Engineer: The target is an Asp23/Gls24 family envelope stress response protein from Anaerococcus, possibly one domain of it: MSGSFINGSVKIADEILDQIAVAAASDVYGVYCEDNQDKSFRLHKRNSKSKVKKHGENLHFTLDVNFDRNINVRKTVKKIQENVKNIVENMTGISVTRVDVNVGNLEI

Engineer: The binder is a nanobody, numbered straight along the chain, and it starts as: QVQLVESGGGLVQAGGSLRLSCAASGSSRIFGLFGWYRQAPGKQRELVAAILSNGSTLYADSVKGRFTLSRDNAKNTVYLQMNSLKPEDTAVYYCNVARRNGYWGQGTQVTVSS

The two are predicted to dock like this:
């Protein structure tokens, strides 16, 4: 199921890349993991998840996250994208060229 | 430049434990985007454990539950506690900070006999 990515002499499993991405996203203010406190607020996916894919020599991530109430969605998505890119590139040396963010708990 | 020295490796029987140390001179990089890597003979070096700038720790599935990363700020040292060791954990272990991929120390050999 899981693949791996190589940068020079370093092999990094997809599950580690996904764990890094989730941790980086969760580090952004107003972004959270599972919470049981408000069922009506949580009609969507409750857990942050990441799916990494190789695209050429680059990484693309698709993240499923939840936001706190009254958070600026556009700014927070941008911070997630920046933080995931920065942390993954710093840890691995592999370029991240796309981070797609799905917000599962937005009340429209 | 930060100098990183790995130590604590050795020969151990399967099921045993070892604690690896990574000591750094200077302060600025060991606590942010730090990772432990290993390389078995004939294989590529792989990331096995990492600590993020927010203090979160991450582990490869092959070591999760058995390895624990910790740090001692007073000693400027990071540790990898390796429990329930298996022969497939046999490798040279390296520590590295972010943005130094390509610049590796001597590492510390871990050999797990069956």
């Amino acid at each position: 199921m899981s693949g791996s990515f190589i940068n020079g002499s370093v092999k990094i499993a997809d599950e580690i890349l996904d764990q890094i991405a989730v941790a980086a996203a969760s580090d952004v203010y107003g972004v959270y993991c599972e919470d049981n406190q408000d069922k009506s607020f949580r009609l969507h996916k409750r857990n942050s998840k990441s799916k990494v894919k190789k695209h050429g020599e680059n990484l693309h991530f698709t993240l499923d996250v939840n936001f706190d109430r009254n958070i600026n969605v556009r700014k927070t998505v941008k911070k997630i994208q920046e933080n995931v890119k920065n942390i993954v590139e710093n840890m691995t040396g592999i370029s991240v060229t796309r981070v797609d963010v799905n917000v599962g708990n937005l009340e429209i | 430049q930060v100098q990183l020295v790995e130590s604590g490796g050795g020969l151990v029987q399967a099921g045993g434990s070892l604690r690896l140390s990574c000591a750094a001179s200077g302060s600025s990089r060991i606590f942010g985007l730090f990772g432990w890597y290993r390389q078995a003979p004939g294989k590529q070096r792989e990331l096995v454990a990492a600590i993020l700038s927010n203090g979160s720790t991450l582990y490869a599935d092959s070591v999760k539950g058995r390895f624990t990363l910790s740090r001692d700020n007073a000693k400027n040292t990071v540790y990898l506690q390796m429990n329930s060791l298996k022969p497939e954990d046999t490798a040279v272990y390296y520590c590295n900070v972010a943005r130094r991929n390509g610049y590796w120390g001597q590492g510390t050999q871990v050999t797990v006999s069956s």

Analyst: Structures and outcomes here are all computed by a structural model, not measured, so treat every effect as likely but unverified.

Engineer: Take a candidate with two swaps in the binder: phenylalanine 34 to proline in CDR1, and leucine 52 to valine in CDR2. What happens?

Analyst: In the starting design, the model cannot settle how the binder sits, so neither old residue has a dependable contact. This candidate ranks worse, and the starting design stays the best design so far. The new residues have no reliable placement either, so contacts cannot explain the result. One possible factor is that valine offers less oily surface than leucine.

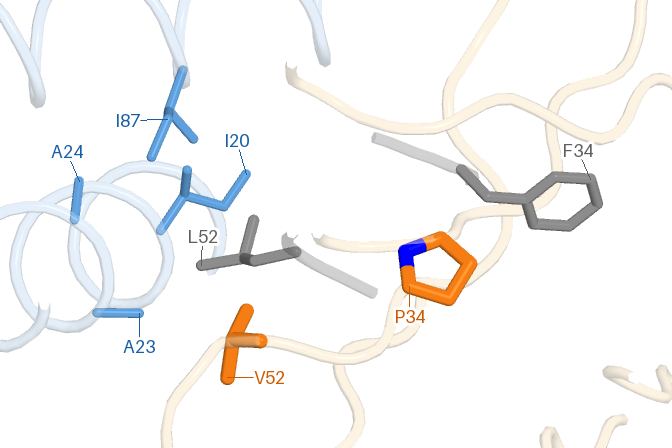
Close-up of leucine 52 to valine and phenylalanine 34 to proline, old side chains gray and new ones orange, with the target's Ile20, Ala23, Ala24 and Ile87 in blue. In every panel, a dashed line is a polar contact in that particular model; the description keeps to bonds found in a majority of the models.

Engineer: Now glycine 35 to tryptophan in CDR1, with asparagine 101 to methionine in CDR3?

Analyst: Neither old residue has a dependable contact. By the model, this candidate is about as likely to bind as the best design so far, which is kept. Trp35 now lies against the target's Asn90 and Met91, while Met101 holds nothing lasting. A large aromatic ring can plausibly find a surface to cover, but here that contact brings no predicted gain.

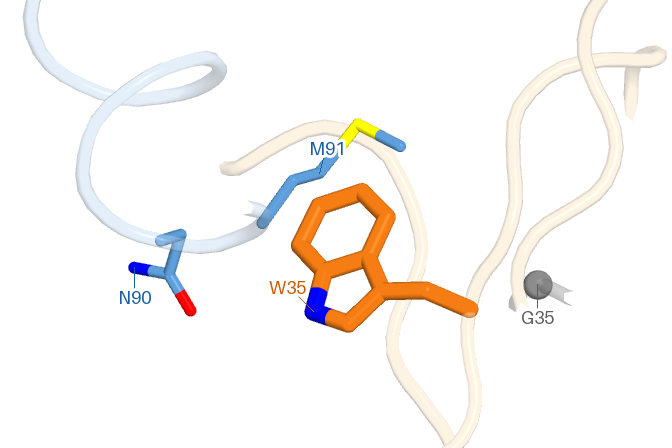
Close-up of glycine 35 to tryptophan, with the target's Asn90 and Met91.

Engineer: What about leucine 33 to arginine in CDR1, together with asparagine 101 to glutamine in CDR3?

Analyst: Both positions start without a trustworthy contact. The pair is disfavored by the calculation, and the starting design remains in place. No settled arrangement appears for Arg33 or Gln101, so the contacts give no reason. Swapping an oily side chain for a charged one may contribute, though the two swaps cannot be separated.

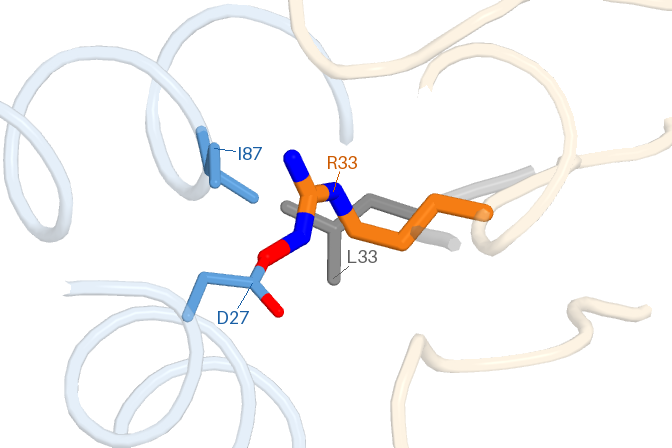
Close-up of leucine 33 to arginine, the old binder laid onto the new pose, with the target's Asp27 and Ile87.

Engineer: Try asparagine 54 to aspartate in CDR2 and alanine 98 to leucine in CDR3.

Analyst: Again, the old residues have no firm partners on the target. The candidate comes out behind in the prediction, so it is dropped. Asp54 adds negative charge and Leu98 adds oily bulk, but neither is placed with confidence. The contacts leave this result unexplained.

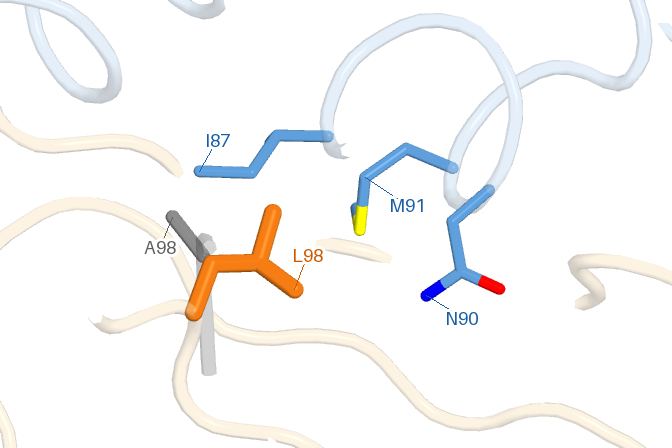
Close-up of alanine 98 to leucine, the old binder laid onto the new pose, with the target's Ile87, Asn90 and Met91.

Engineer: Two neighbors in CDR2 change next: serine 53 to proline and asparagine 54 to arginine.

Analyst: Neither old side chain has a reliable contact. This candidate is predicted to be advantageous and becomes the best design so far. The binder now has a settled position: Pro53 grazes the target's Asp27, and Arg54 lies against that same residue. The likely reason is charge, since arginine is positive and aspartate negative, although Pro53 arrived at the same time and may share the credit.

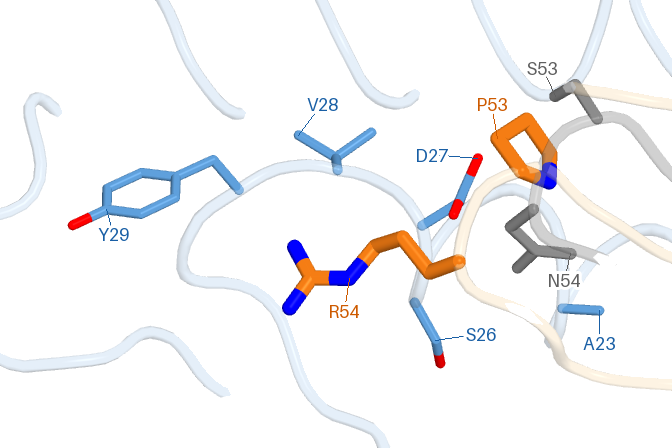
Close-up of asparagine 54 to arginine and serine 53 to proline, with the target's Ala23, Ser26, Asp27, Val28 and Tyr29.

Engineer: On that background, leucine 58 to arginine in CDR2 and valine 97 to isoleucine in CDR3?

Analyst: Leu58 covers the target's Gln19 and Ile20, while Val97 only brushes Asn90. The swaps are predicted to be tolerated, with no real change in rank, so the best design so far stays as it is. Arg58 keeps both contacts, reaches Ala23 and hydrogen-bonds to the backbone of Gln19; Ile97 holds nothing steady. The binder also shifts on the target. Perhaps the new hydrogen bond is offset by the cost of placing a charge beside oily Ile20.

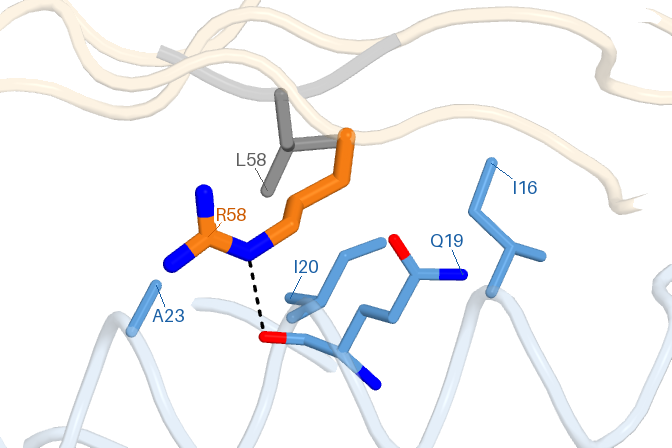
Close-up of leucine 58 to arginine, with the target's Ile16, Gln19, Ile20 and Ala23.

Engineer: Suppose both recently changed CDR2 positions become serine: proline 53 to serine and arginine 54 to serine.

Analyst: Pro53 grazes the target's Asp27, and Arg54 rests against it. With both replaced, the candidate is less likely to bind, by the model, and it is not kept. Neither serine has a dependable placement. Serine is small and uncharged, so the probable loss is the positive charge facing Asp27, but the effect of removing Pro53 cannot be split off.

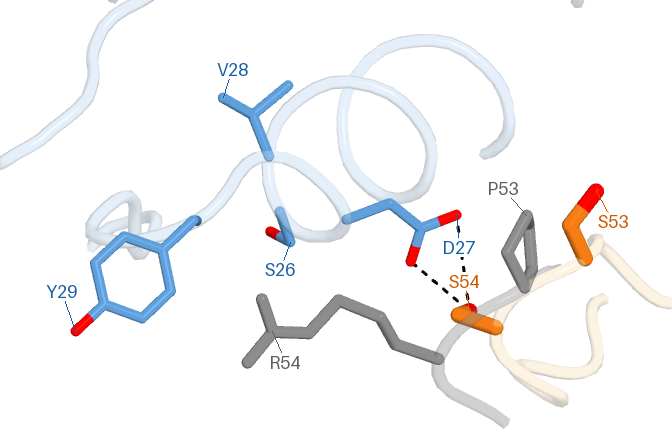
Close-up of arginine 54 to serine and proline 53 to serine, with the target's Ser26, Asp27, Val28 and Tyr29.

Engineer: Leucine 33 to aspartate in CDR1, and arginine 100 to tyrosine in CDR3?

Analyst: Leu33 lies against the target's Met91; Arg100 has no lasting partner. The calculation sees no meaningful difference, and the best design so far is unchanged. Asp33 still touches Met91, and Tyr100 gains nothing lasting. The binder shifts, bringing its Asp61 against the target's Glu15 and its Ala98 against Met91. These rearrangements do not clearly account for the tie.

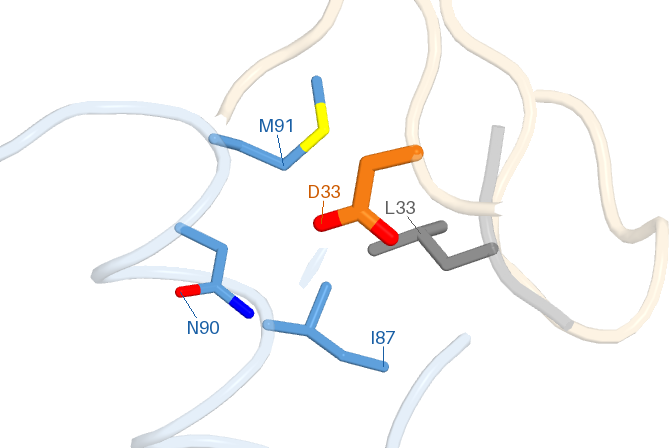
Close-up of leucine 33 to aspartate, with the target's Ile87, Asn90 and Met91.

Engineer: Here are three swaps: leucine 52 to phenylalanine and arginine 54 to serine in CDR2, plus arginine 99 to aspartate in CDR3.

Analyst: Leu52 covers the target's Ala23, Ala24 and Ile87, Arg54 sits against Asp27, and Arg99 grazes Asn90. The trio ranks worse and is set aside. The model no longer places any of the three with confidence. Two positive charges are gone, one replaced by a negative, which may suit the surface around Asp27 poorly. What Phe52 does by itself cannot be read from this mixture.

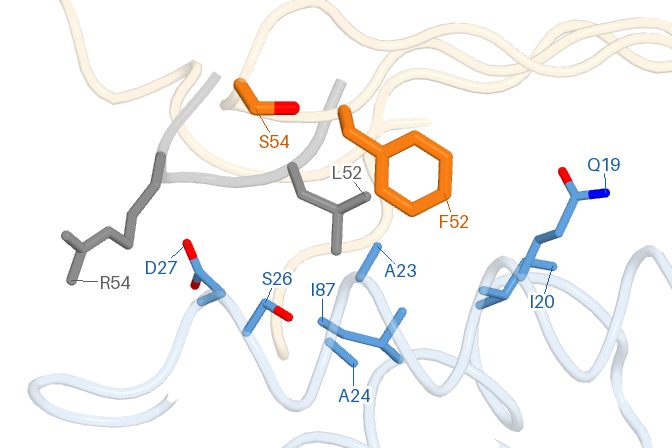
Close-up of leucine 52 to phenylalanine and arginine 54 to serine, with the target's Gln19, Ile20, Ala23, Ala24, Ser26, Asp27 and Ile87.

Engineer: Keep Arg54, then, and combine leucine 33 to proline in CDR1, leucine 52 to phenylalanine in CDR2 and glycine 102 to serine in CDR3.

Analyst: Leu33 touches the target's Met91, Leu52 covers Ala23, Ala24 and Ile87, and Gly102 has no steady contact. This candidate comes out ahead in the prediction and is carried forward. Pro33 meets Ile87 and Met91, Phe52 covers Ile20, Ala23 and Met91, and Ser102 brushes Asn90. After a shift, the binder's Ala98 also rests on Asn90, and Arg99 hydrogen-bonds to Asn86 through its own backbone. Phenylalanine's broad, oily ring plausibly suits this patch, but the three swaps share the credit.

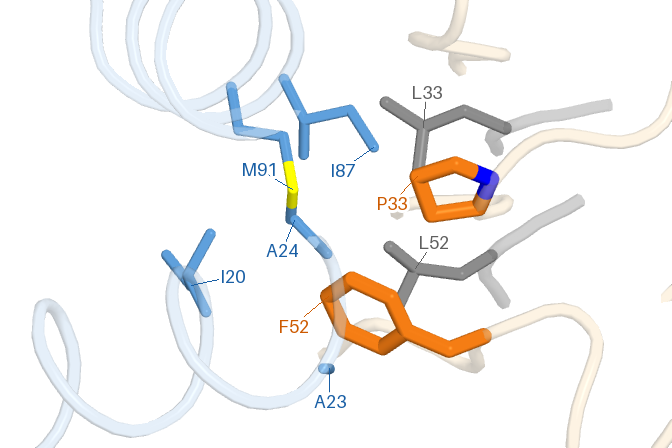
Close-up of leucine 52 to phenylalanine and leucine 33 to proline, with the target's Ile20, Ala23, Ala24, Ile87 and Met91.

Engineer: From there, one swap per loop: phenylalanine 31 to tyrosine, arginine 54 to serine and alanine 98 to leucine.

Analyst: Phe31 has no lasting contact, Arg54 now only skims the target's Ser26 and Asp27, and Ala98 rests on Asn90. The combination is predicted to be strongly damaging, so the best design so far survives. All three new residues lack a settled placement. Losing the positive charge near Asp27 is one plausible cause, but no single swap can be blamed.

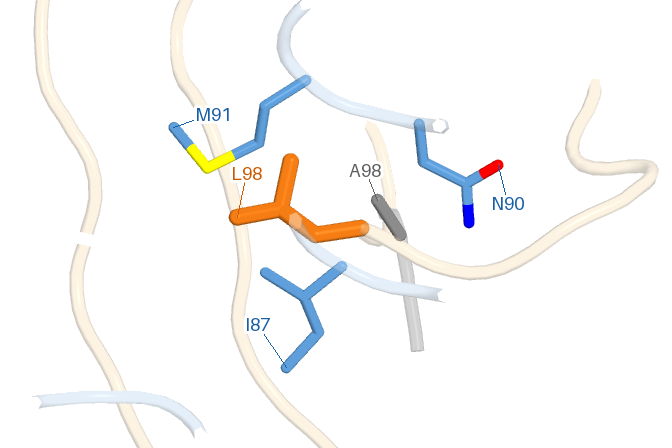
Close-up of alanine 98 to leucine, with the target's Ile87, Asn90 and Met91.

Engineer: Leucine 58 to arginine returns, now beside tyrosine 59 to valine, also in CDR2.

Analyst: Leu58 covers the target's Gln19 and Ile20, and Tyr59 lightly touches Ile16. This time the candidate ranks far worse and is rejected. Neither Arg58 nor Val59 has a trustworthy position. Arginine's charge is a doubtful match for an oily patch, yet Arg58 was tolerated earlier in other company, so the loss of Tyr59's aromatic ring may matter too.

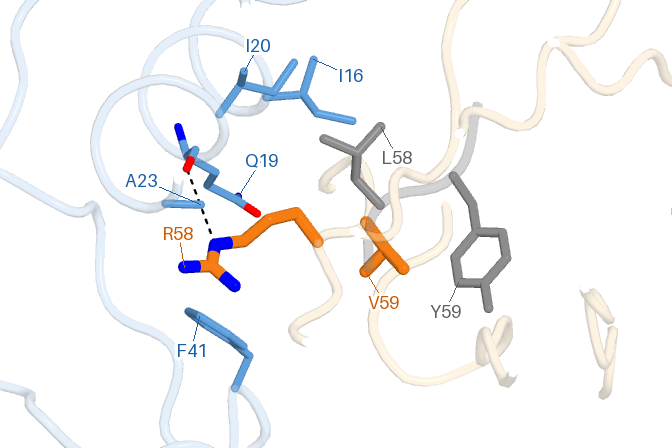
Close-up of leucine 58 to arginine and tyrosine 59 to valine, with the target's Ile16, Gln19, Ile20, Ala23 and Phe41.

Engineer: How about phenylalanine 52 to methionine with leucine 58 to tyrosine, both in CDR2?

Analyst: Phe52 covers the target's Ile20, Ala23 and Met91; Leu58 covers Gln19 and Ile20. The pair is heavily disfavored by the calculation, and the previous best holds. Met52 touches Ala23, Asp27 and Ile87 instead, while Tyr58 keeps its old partners and adds Ile16. The binder shifts: Ser56 gains hydrogen bonds to Asp27, but Pro53 leaves Asp27 and Arg99 loses its bond to Asn86. Methionine lacks phenylalanine's aromatic ring, which may be part of the cost.

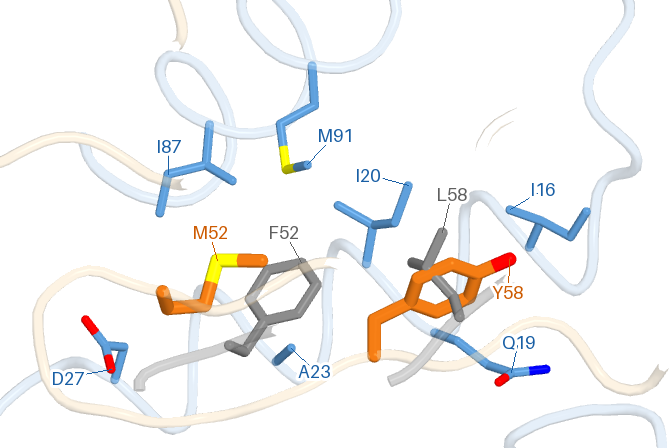
Close-up of phenylalanine 52 to methionine and leucine 58 to tyrosine, with the target's Ile16, Gln19, Ile20, Ala23, Asp27, Ile87 and Met91.

Engineer: Turning to CDR3: alanine 98 to serine and serine 102 to glutamate.

Analyst: Ala98 rests on the target's Asn90, which Ser102 also brushes. By the model, the new pair is far less likely to bind, and it goes no further. Ser98 only skims Asn90, and Glu102 has no steady contact. As the binder shifts, framework residues gain contacts with Val10, Lys11 and Ile12, but Pro53 and Arg99 lose theirs. Glutamate's extra size and negative charge may fit poorly beside Asn90, though Ser98 could be equally responsible.

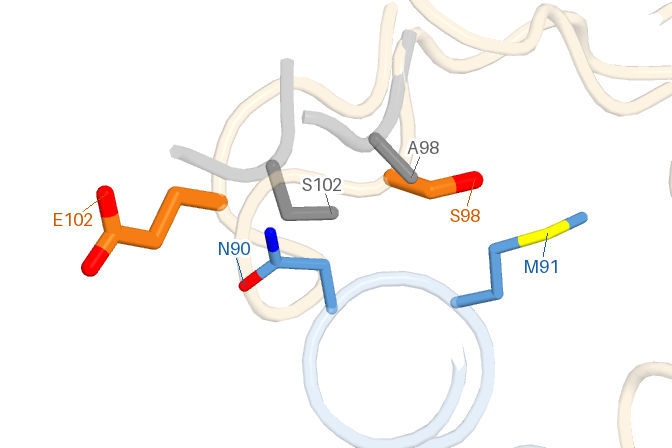
Close-up of alanine 98 to serine and serine 102 to glutamate, the old binder laid onto the new pose, with the target's Asn90 and Met91.

Engineer: Arginine 54 to serine once more, paired with asparagine 101 to glycine in CDR3?

Analyst: Arg54 skims the target's Ser26 and Asp27, and Asn101 grazes Asn90. The candidate falls far behind in the prediction, leaving the best design so far untouched. Ser54 does form a hydrogen bond to Asp27, but Gly101 holds nothing lasting, and contacts made by Gln44, Pro53 and Arg99 disappear. A hydrogen bond from an uncharged serine may not replace arginine's positive charge. The role of Gly101 stays open.

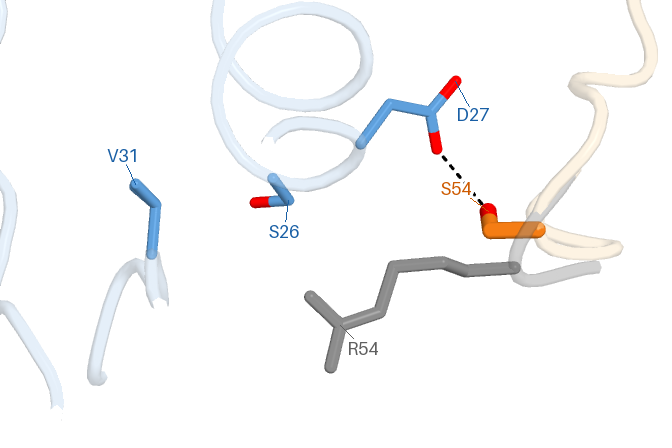
Close-up of arginine 54 to serine, with the target's Ser26, Asp27 and Val31.

Engineer: Then test asparagine 101 to glycine with Arg54 left alone, alongside arginine 100 to glycine.

Analyst: Arg100 lightly touches the target's Asn86 and Asn90, and Asn101 grazes Asn90. The double glycine ranks better and becomes the best design so far. Gly100 keeps the same light touches, while Gly101 hydrogen-bonds to Asn90 through its own backbone. Arg99's bond to Asn86 is lost. With no side chain, glycine may let the loop's backbone come close to Asn90, but the two swaps are not separated.

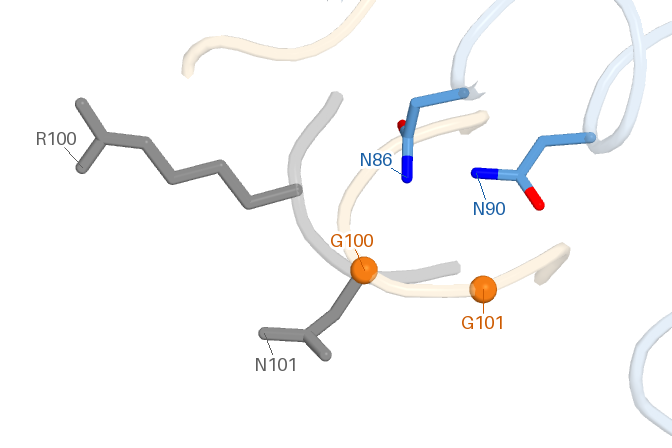
Close-up of arginine 100 to glycine and asparagine 101 to glycine, with the target's Asn86 and Asn90.

Engineer: Two modest changes in CDR2: serine 56 to threonine and leucine 58 to isoleucine.

Analyst: Ser56 grazes the target's Ala23, and Leu58 covers Gln19 and Ile20. This pair is favored by the calculation and carried forward. Thr56 now rests firmly on Ala23, Ile58 adds Ile16 to its partners, and Phe52 also reaches Ile87. Threonine's extra methyl group probably helps cover Ala23, with Ile58 as a possible co-contributor.

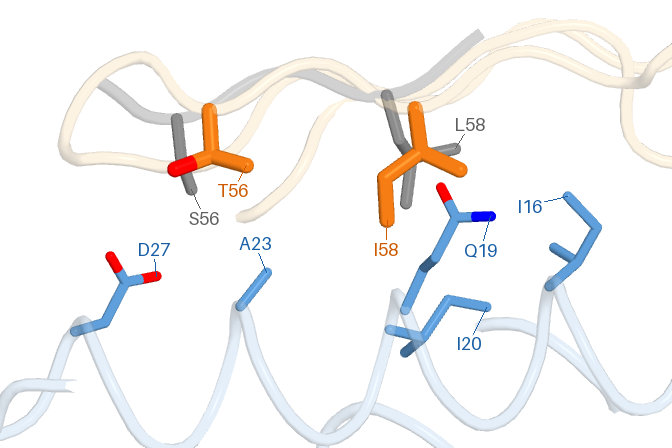
Close-up of leucine 58 to isoleucine and serine 56 to threonine, with the target's Ile16, Gln19, Ile20, Ala23 and Asp27.

Engineer: Next, phenylalanine 52 to isoleucine in CDR2, with alanine 98 to valine and serine 102 to alanine in CDR3.

Analyst: Phe52 covers the target's Ile20, Ala23, Ala24, Ile87 and Met91. Ala98 rests on Asn90 and bonds to it through its backbone, while Ser102 hydrogen-bonds to Asn90's backbone. Together, the swaps are predicted to be severely damaging and are discarded. Ile52 keeps only Ala23 and Met91, Val98 moves to Met91, and Ala102 has no steady contact. The binder shifts, and Gly101's bond to Asn90 goes. Alanine's side chain cannot hydrogen-bond as serine's can, which is one likely loss among several.

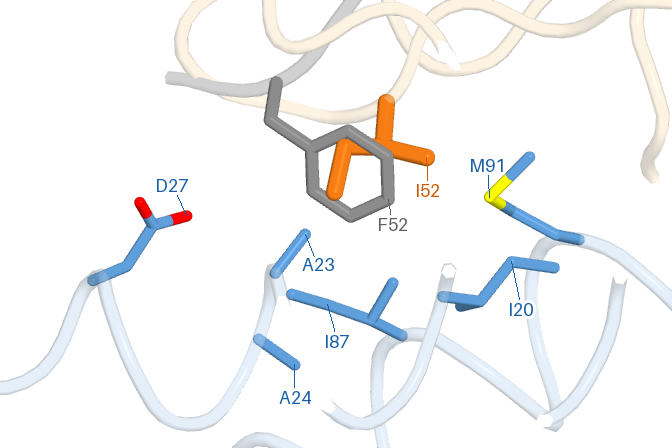
Close-up of phenylalanine 52 to isoleucine, with the target's Ile20, Ala23, Ala24, Asp27, Ile87 and Met91.

Engineer: And phenylalanine 34 to tryptophan in CDR1 with arginine 54 to lysine in CDR2?

Analyst: Phe34 has no lasting contact with the target, and Arg54 lies against Asp27. The candidate is more likely to bind, by the model, and replaces the best design so far. Lys54 rests on Ser26 and Asp27 and hydrogen-bonds to Ser26's backbone. Trp34 still has no steady contact, and Phe52 gives up Ile87. Lysine keeps the positive charge near Asp27, which probably helps; any contribution from Trp34 is not visible in the contacts.

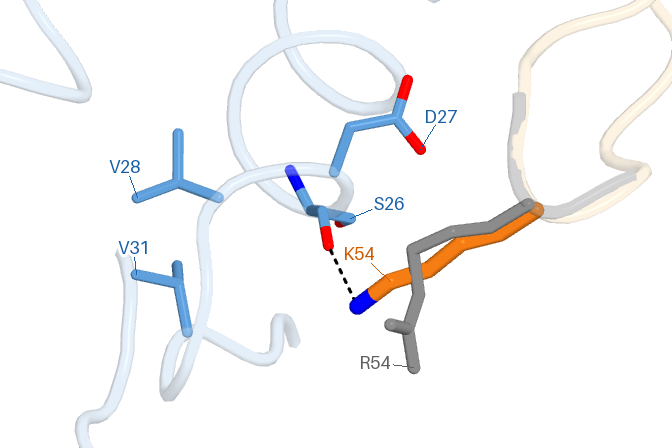
Close-up of arginine 54 to lysine, with the target's Ser26, Asp27, Val28 and Val31.

Engineer: Which design finishes on top?

Analyst: That candidate, with Trp34 and Lys54, is the overall best. It ranks far better than the starting design, and its predicted interface is confident: QVQLVESGGGLVQAGGSLRLSCAASGSSRIFGPWGWYRQAPGKQRELVAAIFPKGTTIYADSVKGRFTLSRDNAKNTVYLQMNSLKPEDTAVYYCNVARGGSYWGQGTQVTVSS

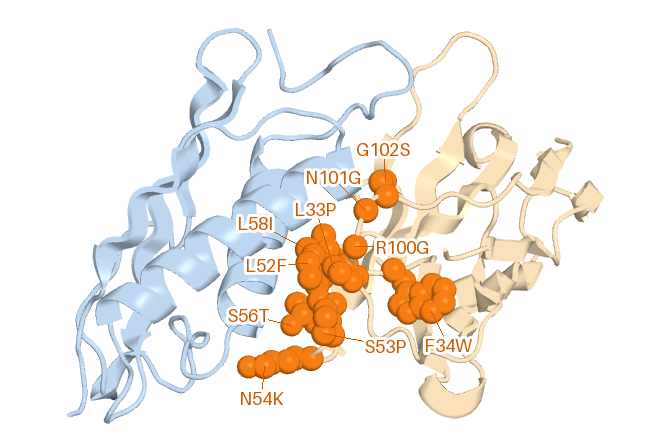
The whole final complex, target pale blue and binder pale orange, with the side chains that differ from the start shown as orange spheres.

Engineer: So what does this target want from a binder?

Analyst: The predictions favor a CDR2 that covers the oily helical patch and puts a positive charge at its edge. At position 54, that means lysine or arginine near the target's Asp27. Serine there appears only in losing candidates, and so does aspartate, though never as the sole swap.

At 52, they favor phenylalanine's broad ring over Ile20, Ala23 and Met91. Valine, methionine and isoleucine all sit in losing combinations, though phenylalanine also sits in one that lost Arg54. At 58, isoleucine suits Ile16, Gln19 and Ile20; arginine gives mixed results, and tyrosine appears only in a losing pair. Threonine 56 adds cover on Ala23.

In CDR1, compact proline 33 fits near Ile87, while arginine there ranks worse and aspartate merely ties, each alongside another swap.

CDR3 works mainly on Asn90. The predictions favor keeping alanine 98, since leucine, serine and valine all come in losing groups. They also favor serine 102, whose side chain bonds to Asn90's backbone, over glutamate or alanine. Glycine 101 bonds through its own backbone and does well beside glycine 100.

The framework contributes too: Tyr37, Gln44, Arg45 and Leu47 meet the target's Val10, Lys11, Ile12 and Met91. None of those four was varied, so keeping them is the cautious choice. Above all, the predictions advise against removing the positive charge at 54, trimming the ring at 52, or crowding CDR3 where it meets Asn90.